Q: What is the target?

A: It is an HTH asnC-type domain-containing protein, and the binder is a nanobody directed at one of its strands and the neighbouring helix.

Q: Here is the target: MQLDDTHIRMLELLREDGRASVAALAEHLGISRSNAYARYEAMVRAGVLKGVHADIEPATVGLGVAAMVFITLRQSQWADFRARLSSVPELEYFAVTTGEHDAMMLIRAPDVAAIHELVATRLAQWPSIKATTTVFLMDEERSDVSLRMARSERTSVEDSGERFGMTRFVRTSDERAQRVPERRGR

And the starting nanobody: QVQLQESGGGLVQAGGSLRLSCAASGSIYPFDSMGWYRQAPGKLRELVAAISSSGKTKYADSVKGRFTISRDNAKNTVYLQMNSLKAEDTAVYYCNAYEDRGGINTNYWGQGTQVTVSS

Backbone model:
């Protein structure tokens, strides 16, 4: 489905208050309730809005240690590895990566000993794992990505006929956010 | 990339001896620890012996006095001398190398070598 500005505004309101009623969303957006219901249902049906969940602080429930565990697999034995992932209740987030490692697991546990037991005893049982690299998180912060970044103006092909200095790099770095200072007094 | 290659496993009669070797490639610095784990059918992988880069050793109680671990830091190689072998020592033996580089902890595992002790 194609999202317009009203869809994005609705998602932003839900991100601030996931228990907001569709009627309350309609009021904040300045649209009819039927329009709000239609937009909400369309986003759910399309998988844009995946759900609403409690945001739980792991440390408050006794999960005070976090680590990233990078995995290197033997000969890309993904089938065995994936079949065992459901047996890791400590796993909060999993990603397949490029570079030196094959995958990354974000793990939460009560203490360092529990992380060691997971890595040195349980993961070591997996025939697919060649190496694990554990990096403890000393501090962490989560930010919500802007839902408006994909709606930025087209990245200019500076000139369709320009052959020198062309870049194929999409500029999503801080360089696009930099402002050029005007003139400052000496 | 670090790779571990075990050798020296095989079939031996009870009371006999074997010497396992594990050579690490892909690192020019000594690992903080090298060692041997074993896994018998239907059991979890367990530590057999480990040795630090300074030569400190640790042994499982079941092998103390019978097994001797040693290492050659220049070759990044660890050895396990197994004497007075018993049927219960039958397992796949895995080489482990461990490094801690500024709080980044990496464990490397070999593919294993079979040791079978017949009675």
């Amino acid at each position: 489905m194609q999202l317009d500005d009203t869809h994005i505004r609705m998602l932003e309101l839900l991100r601030e208050d996931g228990r907001a009623s569709v009627a309350a969303l309609a009021e904040h957006l300045g649209i009819s309730r039927s329009n709000a219901y239609a937009r909400y249902e369309a986003m759910v049906r399309a998988g844009v809005l995946k759900g609403v969940h409690a945001d739980i602080e792991p440390a408050t429930v006794g999960l005070g240690v976090a680590a990233m565990v990078f995995i290197t697999l033997r000969q890309s034995q993904w089938a065995d590895f994936r079949a065992r992932l459901s047996s890791v209740p400590e796993l909060e987030y999993f990603a397949v990566t490029t570079g030196e490692h094959d995958a990354m697991m974000l793990i939460r546990a009560p203490d360092v000993a529990a992380i060691h037991e997971l890595v040195a005893t349980r993961l070591a049982q997996w025939p697919s794992i060649k190496a694990t690299t554990t990096v403890f998180l000393m501090d962490e912060e989560r930010s919500d990505v802007s839902l408006r970044m994909a709606r930025s103006e087209r990245t200019s092909v500076e000139d369709s006929g320009e052959r020198f200095g062309m870049t194929r790099f999409v500029r999503t770095s801080d360089e696009r956010a930099q402002r050029v200072p005007e003139r400052r007094g000496r | 990339q670090v790779q571990l290659q075990e050798s020296g496993g095989g079939l031996v009669q009870a009371g006999g001896s074997l010497r396992l070797s594990c050579a690490a490639s892909g690192s020019i610095y000594p690992f903080d620890s090298m060692g041997w784990y074993r896994q018998a059918p239907g059991k979890l992988r367990e530590l057999v012996a480990a040795i630090s880069s300074s030569g400190k050793t640790k042994y499982a109680d079941s092998v103390k006095g019978r097994f001797t671990i040693s290492r050659d830091n220049a070759k990044n190689t660890v050895y396990l001398q197994m004497n007075s072998l018993k049927a219960e020592d039958t397992a796949v033996y895995y080489c482990n190398a461990y490094e801690d580089r500024g709080g980044i902890n990496t464990n490397y595992w070999g593919q294993g070598t079979q040791v079978t002790v017949s009675s």

How do they meet?

A: With sequential rather than antibody numbering, binder N105 and N107 in CDR3 and framework W109 form backbone hydrogen bonds with target T134, T132 and K130, like paired strands. Binder Q39, L44 and R45 meet the helix around target A124 and Q125. All structures and effects here come from comparing computed models, not from measurement.

Q: What does the binder mutant G103P/Y108F do?

A: It is predicted to impair binding severely. Before, G103 grazes target T134 and Y108 rests against target A131; afterwards, the nanobody cannot be placed reliably. Proline may restrict the loop, but neither edit is tested alone.

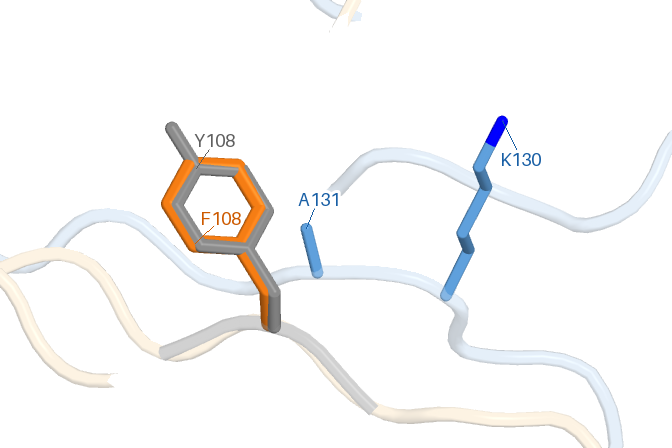
Y108F beside target K130 and A131, with the old side chain gray, the new one orange and the target blue. In every panel, a dashed line is a polar contact in that particular model; the text follows the consensus of the predictions, so the two can differ.

Q: And K56S/Y108R?

A: This mutant is predicted to improve binding and becomes the running best. Position 56, in CDR2, has no stable target contact either way. R108 only brushes target K130 and A131, where tyrosine packed against A131, so the contacts leave the gain unexplained.

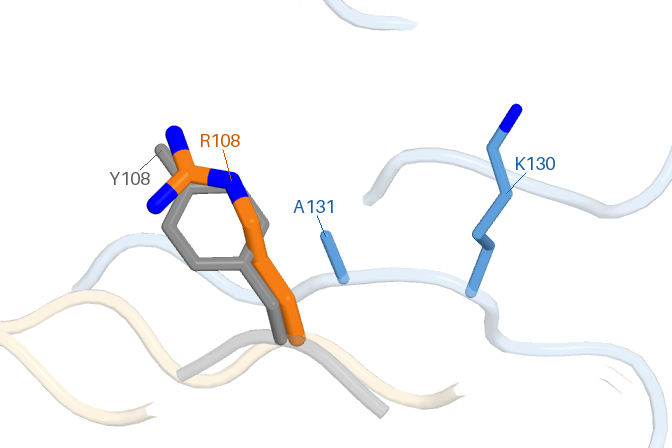
Y108R near target K130 and A131.

Q: Keeping those edits, what about I104W/T106S?

A: The pair is predicted to impair binding. W104 keeps isoleucine's contact with target V135 and also reaches T133. S106 touches T133 but lacks threonine's hydrogen bond to it. Either that loss or tryptophan's bulk could be responsible.

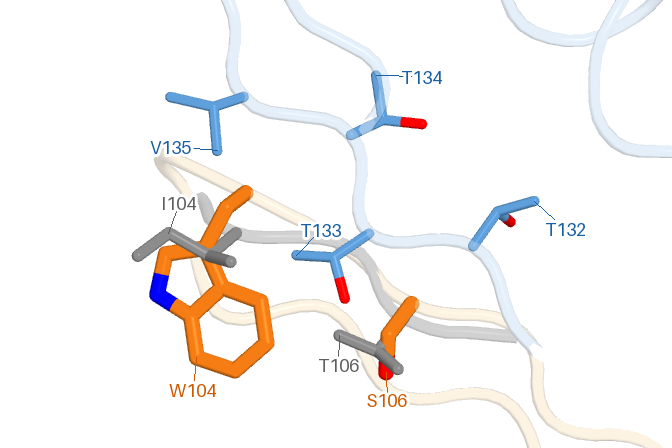
I104W/T106S along target T132 to V135.

Q: How does N105D/N107S fare?

A: It is predicted to impair binding greatly. Both backbone bonds, to target T134 and T132, survive, and binder R108 settles against target A131, so the contacts show no clear cause. The new negative charge or the smaller side chain at 107 may be unfavorable.

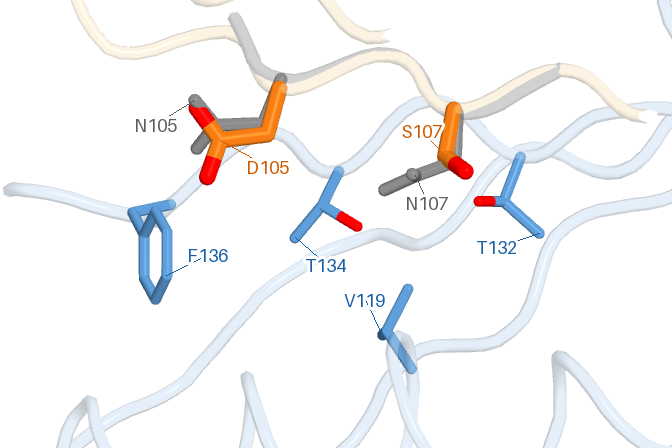
N105D/N107S with target V119, T132, T134 and F136.

Q: What about I104L/T106A?

A: These edits are predicted to impair binding sharply, leaving no dependable model of the complex. Alanine cannot make threonine's side-chain hydrogen bond to target T133, and leucine reshapes the group that lay against target V135. Either could matter.

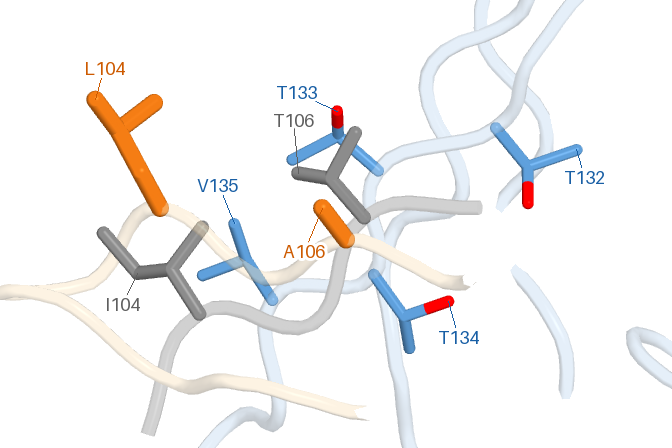
I104L/T106A opposite target T132 to V135.

Q: And T106L/R108F?

A: This mutant is also predicted to impair binding heavily, and its placement is uncertain. Leucine removes the hydroxyl that bonded to target T133, while phenylalanine replaces a charged residue lightly touching target K130 and A131. Two hydrophobic replacements may suit this rather polar stretch poorly.

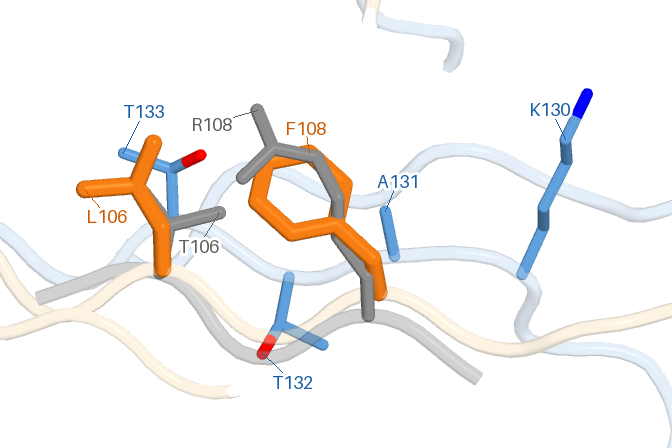
T106L/R108F beside target K130 to T133.

Q: What happens with I104T/T106G?

A: It is predicted to impair binding severely, with no trustworthy bound arrangement. Threonine offers target V135 less hydrophobic surface than isoleucine. Glycine has no side chain for target T133 and may loosen the paired backbone.

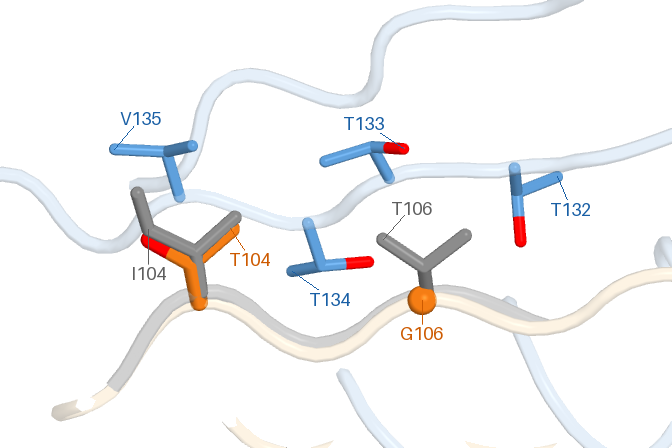
I104T/T106G with target T132 to V135.

Q: What does N107I/R108I change?

A: Predicted binding is about the same, so the running best stays. I107 keeps the backbone bond to target T132 and adds packing against V119 and A120 on the helix, while I108 remains as peripheral as arginine. Framework contacts shift too: binder L44 and R45 lose contacts with target Q125, and R45 nears the like-charged target R74. Gains and losses may cancel.

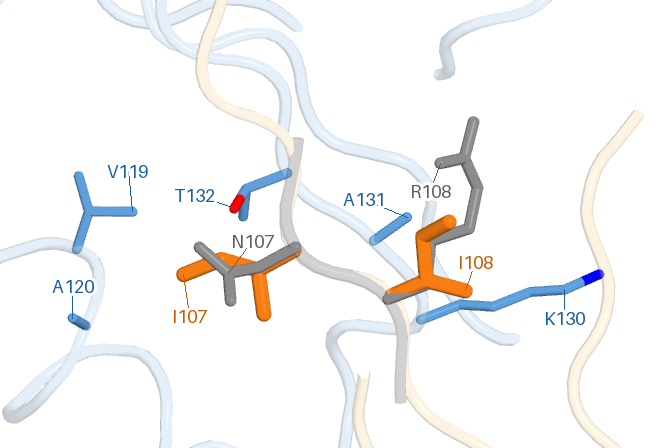
N107I/R108I among target V119, A120 and K130 to T132.

Q: And I104M/T106M?

A: Together they are predicted to impair binding greatly, and no reliable complex emerges. Flexible methionines replace the residues that met target V135 and T133. Both originals are beta-branched, a shape that favors strands, so backbone preference may be lost along with the hydroxyl.

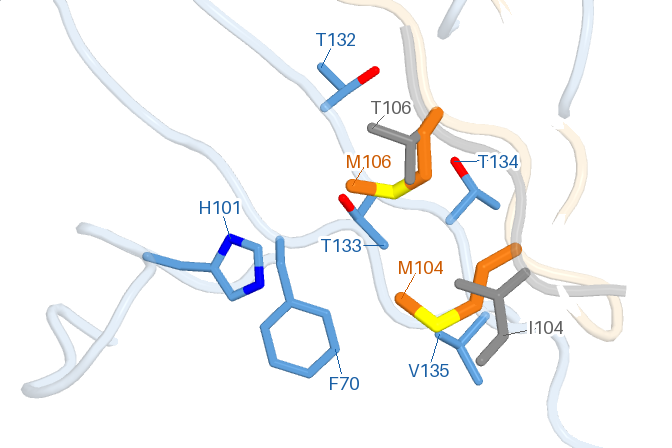
I104M/T106M laid onto the earlier design's pose, with target F70, H101 and T132 to V135.

Q: How about G103E/I104V?

A: It leaves predicted binding essentially unchanged and is not kept. Where glycine skimmed target T134 and F136, E103 makes a backbone bond with F136 and leans on target M138. V104 still meets target V135. The longer pairing may be offset by binder R45 and W109 losing backbone hydrogen bonds to target Q125 and R74.

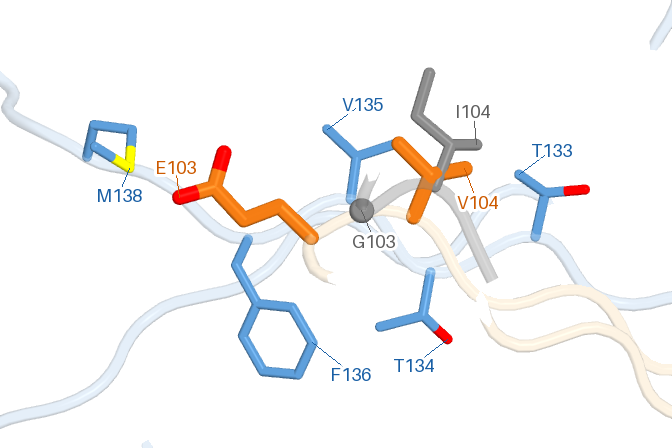
G103E/I104V alongside target T133 to F136 and M138.

Q: What comes of T106P/N107K?

A: This pair is predicted to impair binding drastically, with no credible placement. Proline removes the hydroxyl bonded to target T133 and could distort the strand. Lysine puts a charge at the position paired with target T132, near hydrophobic V119, which may add to the cost.

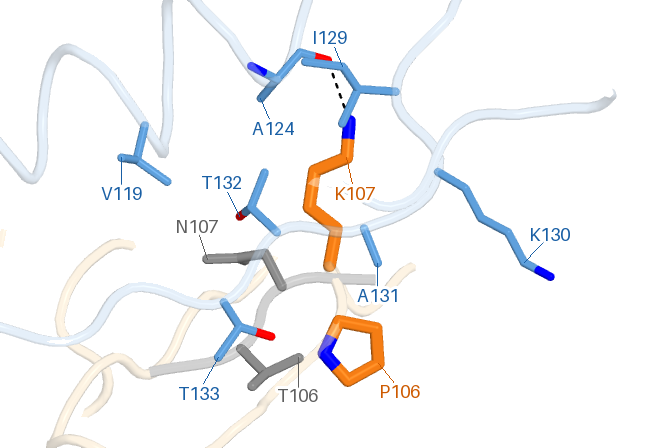
T106P/N107K with target V119, A124 and I129 to T133.

Q: And N105D/T106I?

A: It too is predicted to impair binding severely. The original residues bond to target T134 and T133, but the mutant's contacts cannot be read reliably. Isoleucine keeps threonine's branching without its hydroxyl. N105D has now appeared in two large losses, which casts suspicion on it without isolating it.

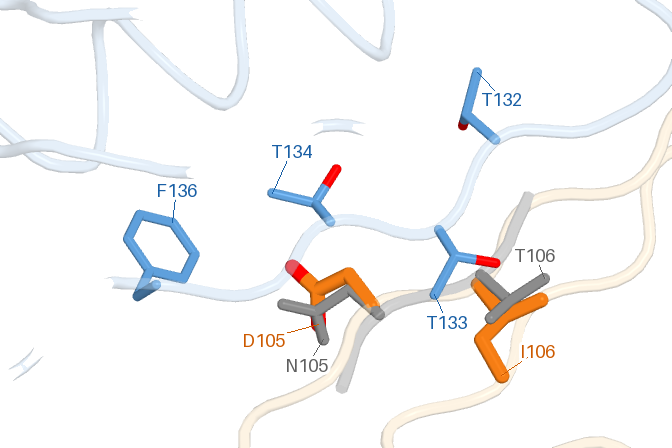
N105D/T106I near target T132 to T134 and F136.

Q: What about N105Q/N107Y?

A: This mutant is predicted to improve binding and takes over as the running best. Both backbone bonds, to target T134 and T132, remain. Y107 also lies against target V119 and A120 and hydrogen-bonds to H116. Isoleucine reached the same hydrophobic patch without a net gain, so tyrosine's ring and polar tip may be what helps.

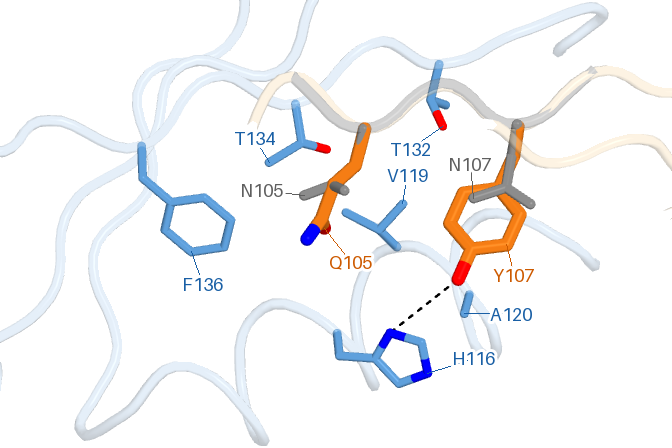
N105Q/N107Y with target H116, V119, A120, T132, T134 and F136.

Q: From there, what does T106R/R108Y do?

A: Binding is predicted to hold roughly level, and the running best stands. R106 trades the hydrogen bond to target T133 for packing, while Y108 sits more fully against target A131 than arginine did. Threonine is therefore replaceable in this setting, perhaps because binder Y107 or Y108 compensates.

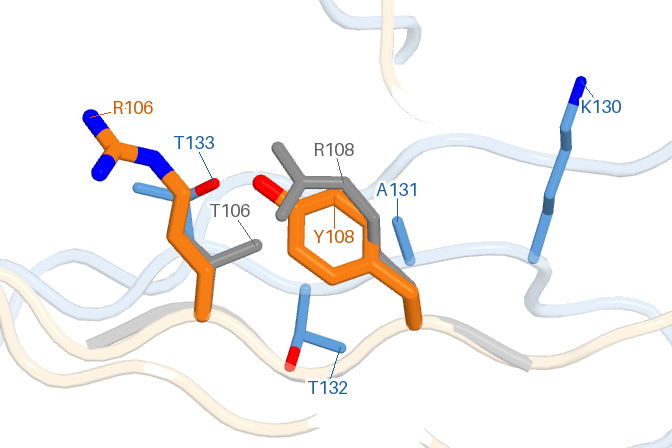
T106R/R108Y along target K130 to T133.

Q: And S53I/Q105N?

A: Little change in binding is predicted, and neither edit is kept. Position 53, in CDR2, makes no lasting target contact before or after, and N105 bonds to the backbone of target T134 just as glutamine does. This suggests that N107Y supplied most of the earlier gain.

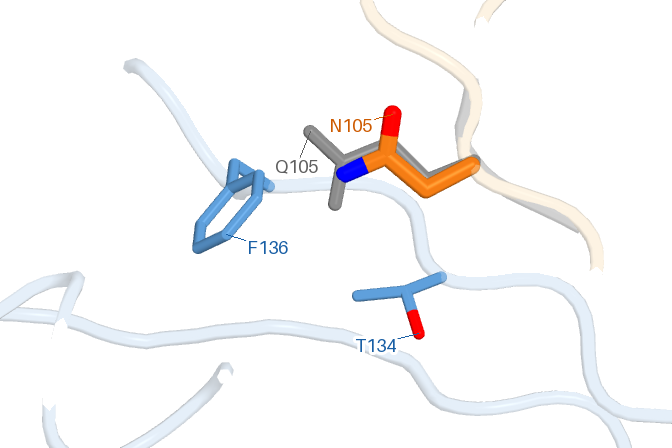
Q105N beside target T134 and F136.

Q: How does T106V/Y107G compare?

A: It is predicted to impair binding. Valine touches target T133 without hydrogen-bonding to it. Glycine keeps the backbone bond to target T132 but gives up H116, V119 and A120, and framework contacts rearrange. Losing the tyrosine is a plausible cause, though valine may contribute.

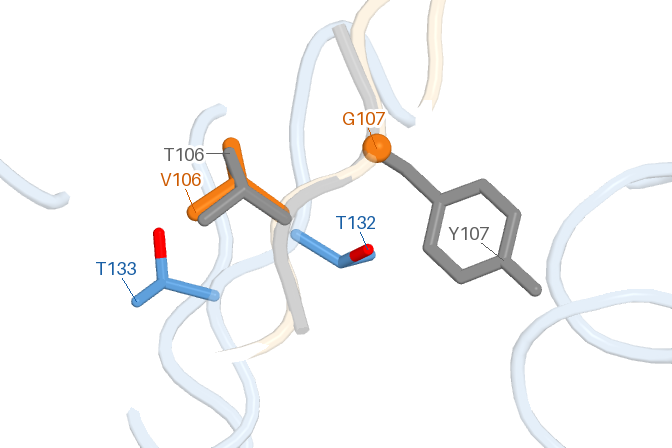
T106V/Y107G with target T132 and T133, the old binder laid onto the new pose.

Q: And T106D/Y107N?

A: This pair is likewise predicted to impair binding. D106 still hydrogen-bonds to target T133 and N107 still pairs with target T132, but the tyrosine's helix contacts disappear. That again points to Y107, although aspartate's charge could also matter.

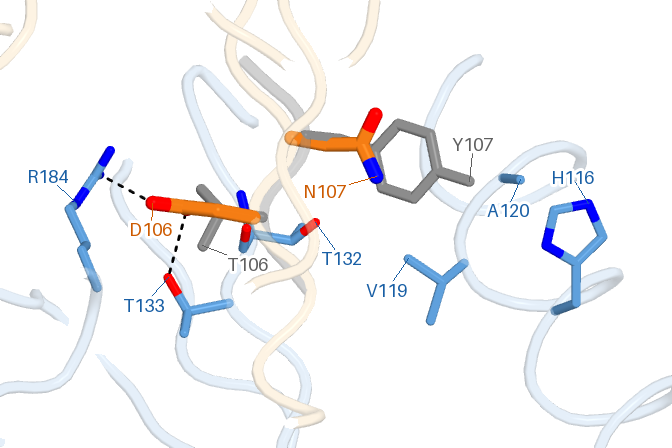
T106D/Y107N among target H116, V119, A120, T132, T133 and R184.

Q: Which design is best overall?

A: The one carrying K56S/N105Q/N107Y/Y108R. It is predicted to improve binding greatly over the start, and its interface is modelled with confidence.

Its sequence is: QVQLQESGGGLVQAGGSLRLSCAASGSIYPFDSMGWYRQAPGKLRELVAAISSSGSTKYADSVKGRFTISRDNAKNTVYLQMNSLKAEDTAVYYCNAYEDRGGIQTYRWGQGTQVTVSS

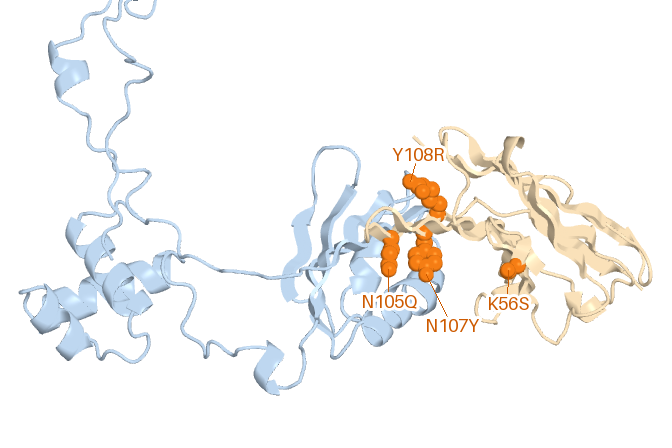
The whole final complex, with the target pale blue, the binder pale orange and side chains that differ from the start as orange spheres.

Q: So what does this target want from a binder?

A: The predictions favor an extended backbone at binder positions 105, 107 and 109, paired with target T134, T132 and K130. Framework L44, R45, W109 and G110 support it around target A124, Q125 and R74. At 107 they favor tyrosine, whose ring covers target V119 and A120 while its hydroxyl reaches H116. Isoleucine or valine at 104 suits target V135, and glutamine or asparagine serves at 105. Threonine is the safest choice at 106, facing target T133, though arginine is tolerated beside Y107 and Y108. Position 108 appears more permissive.

The predictions argue against proline in this stretch, aspartate at 105, small or purely hydrophobic replacements at 106, and shrinking Y107. Each of those cautions rests on paired edits, so the blame on any single residue remains an inference.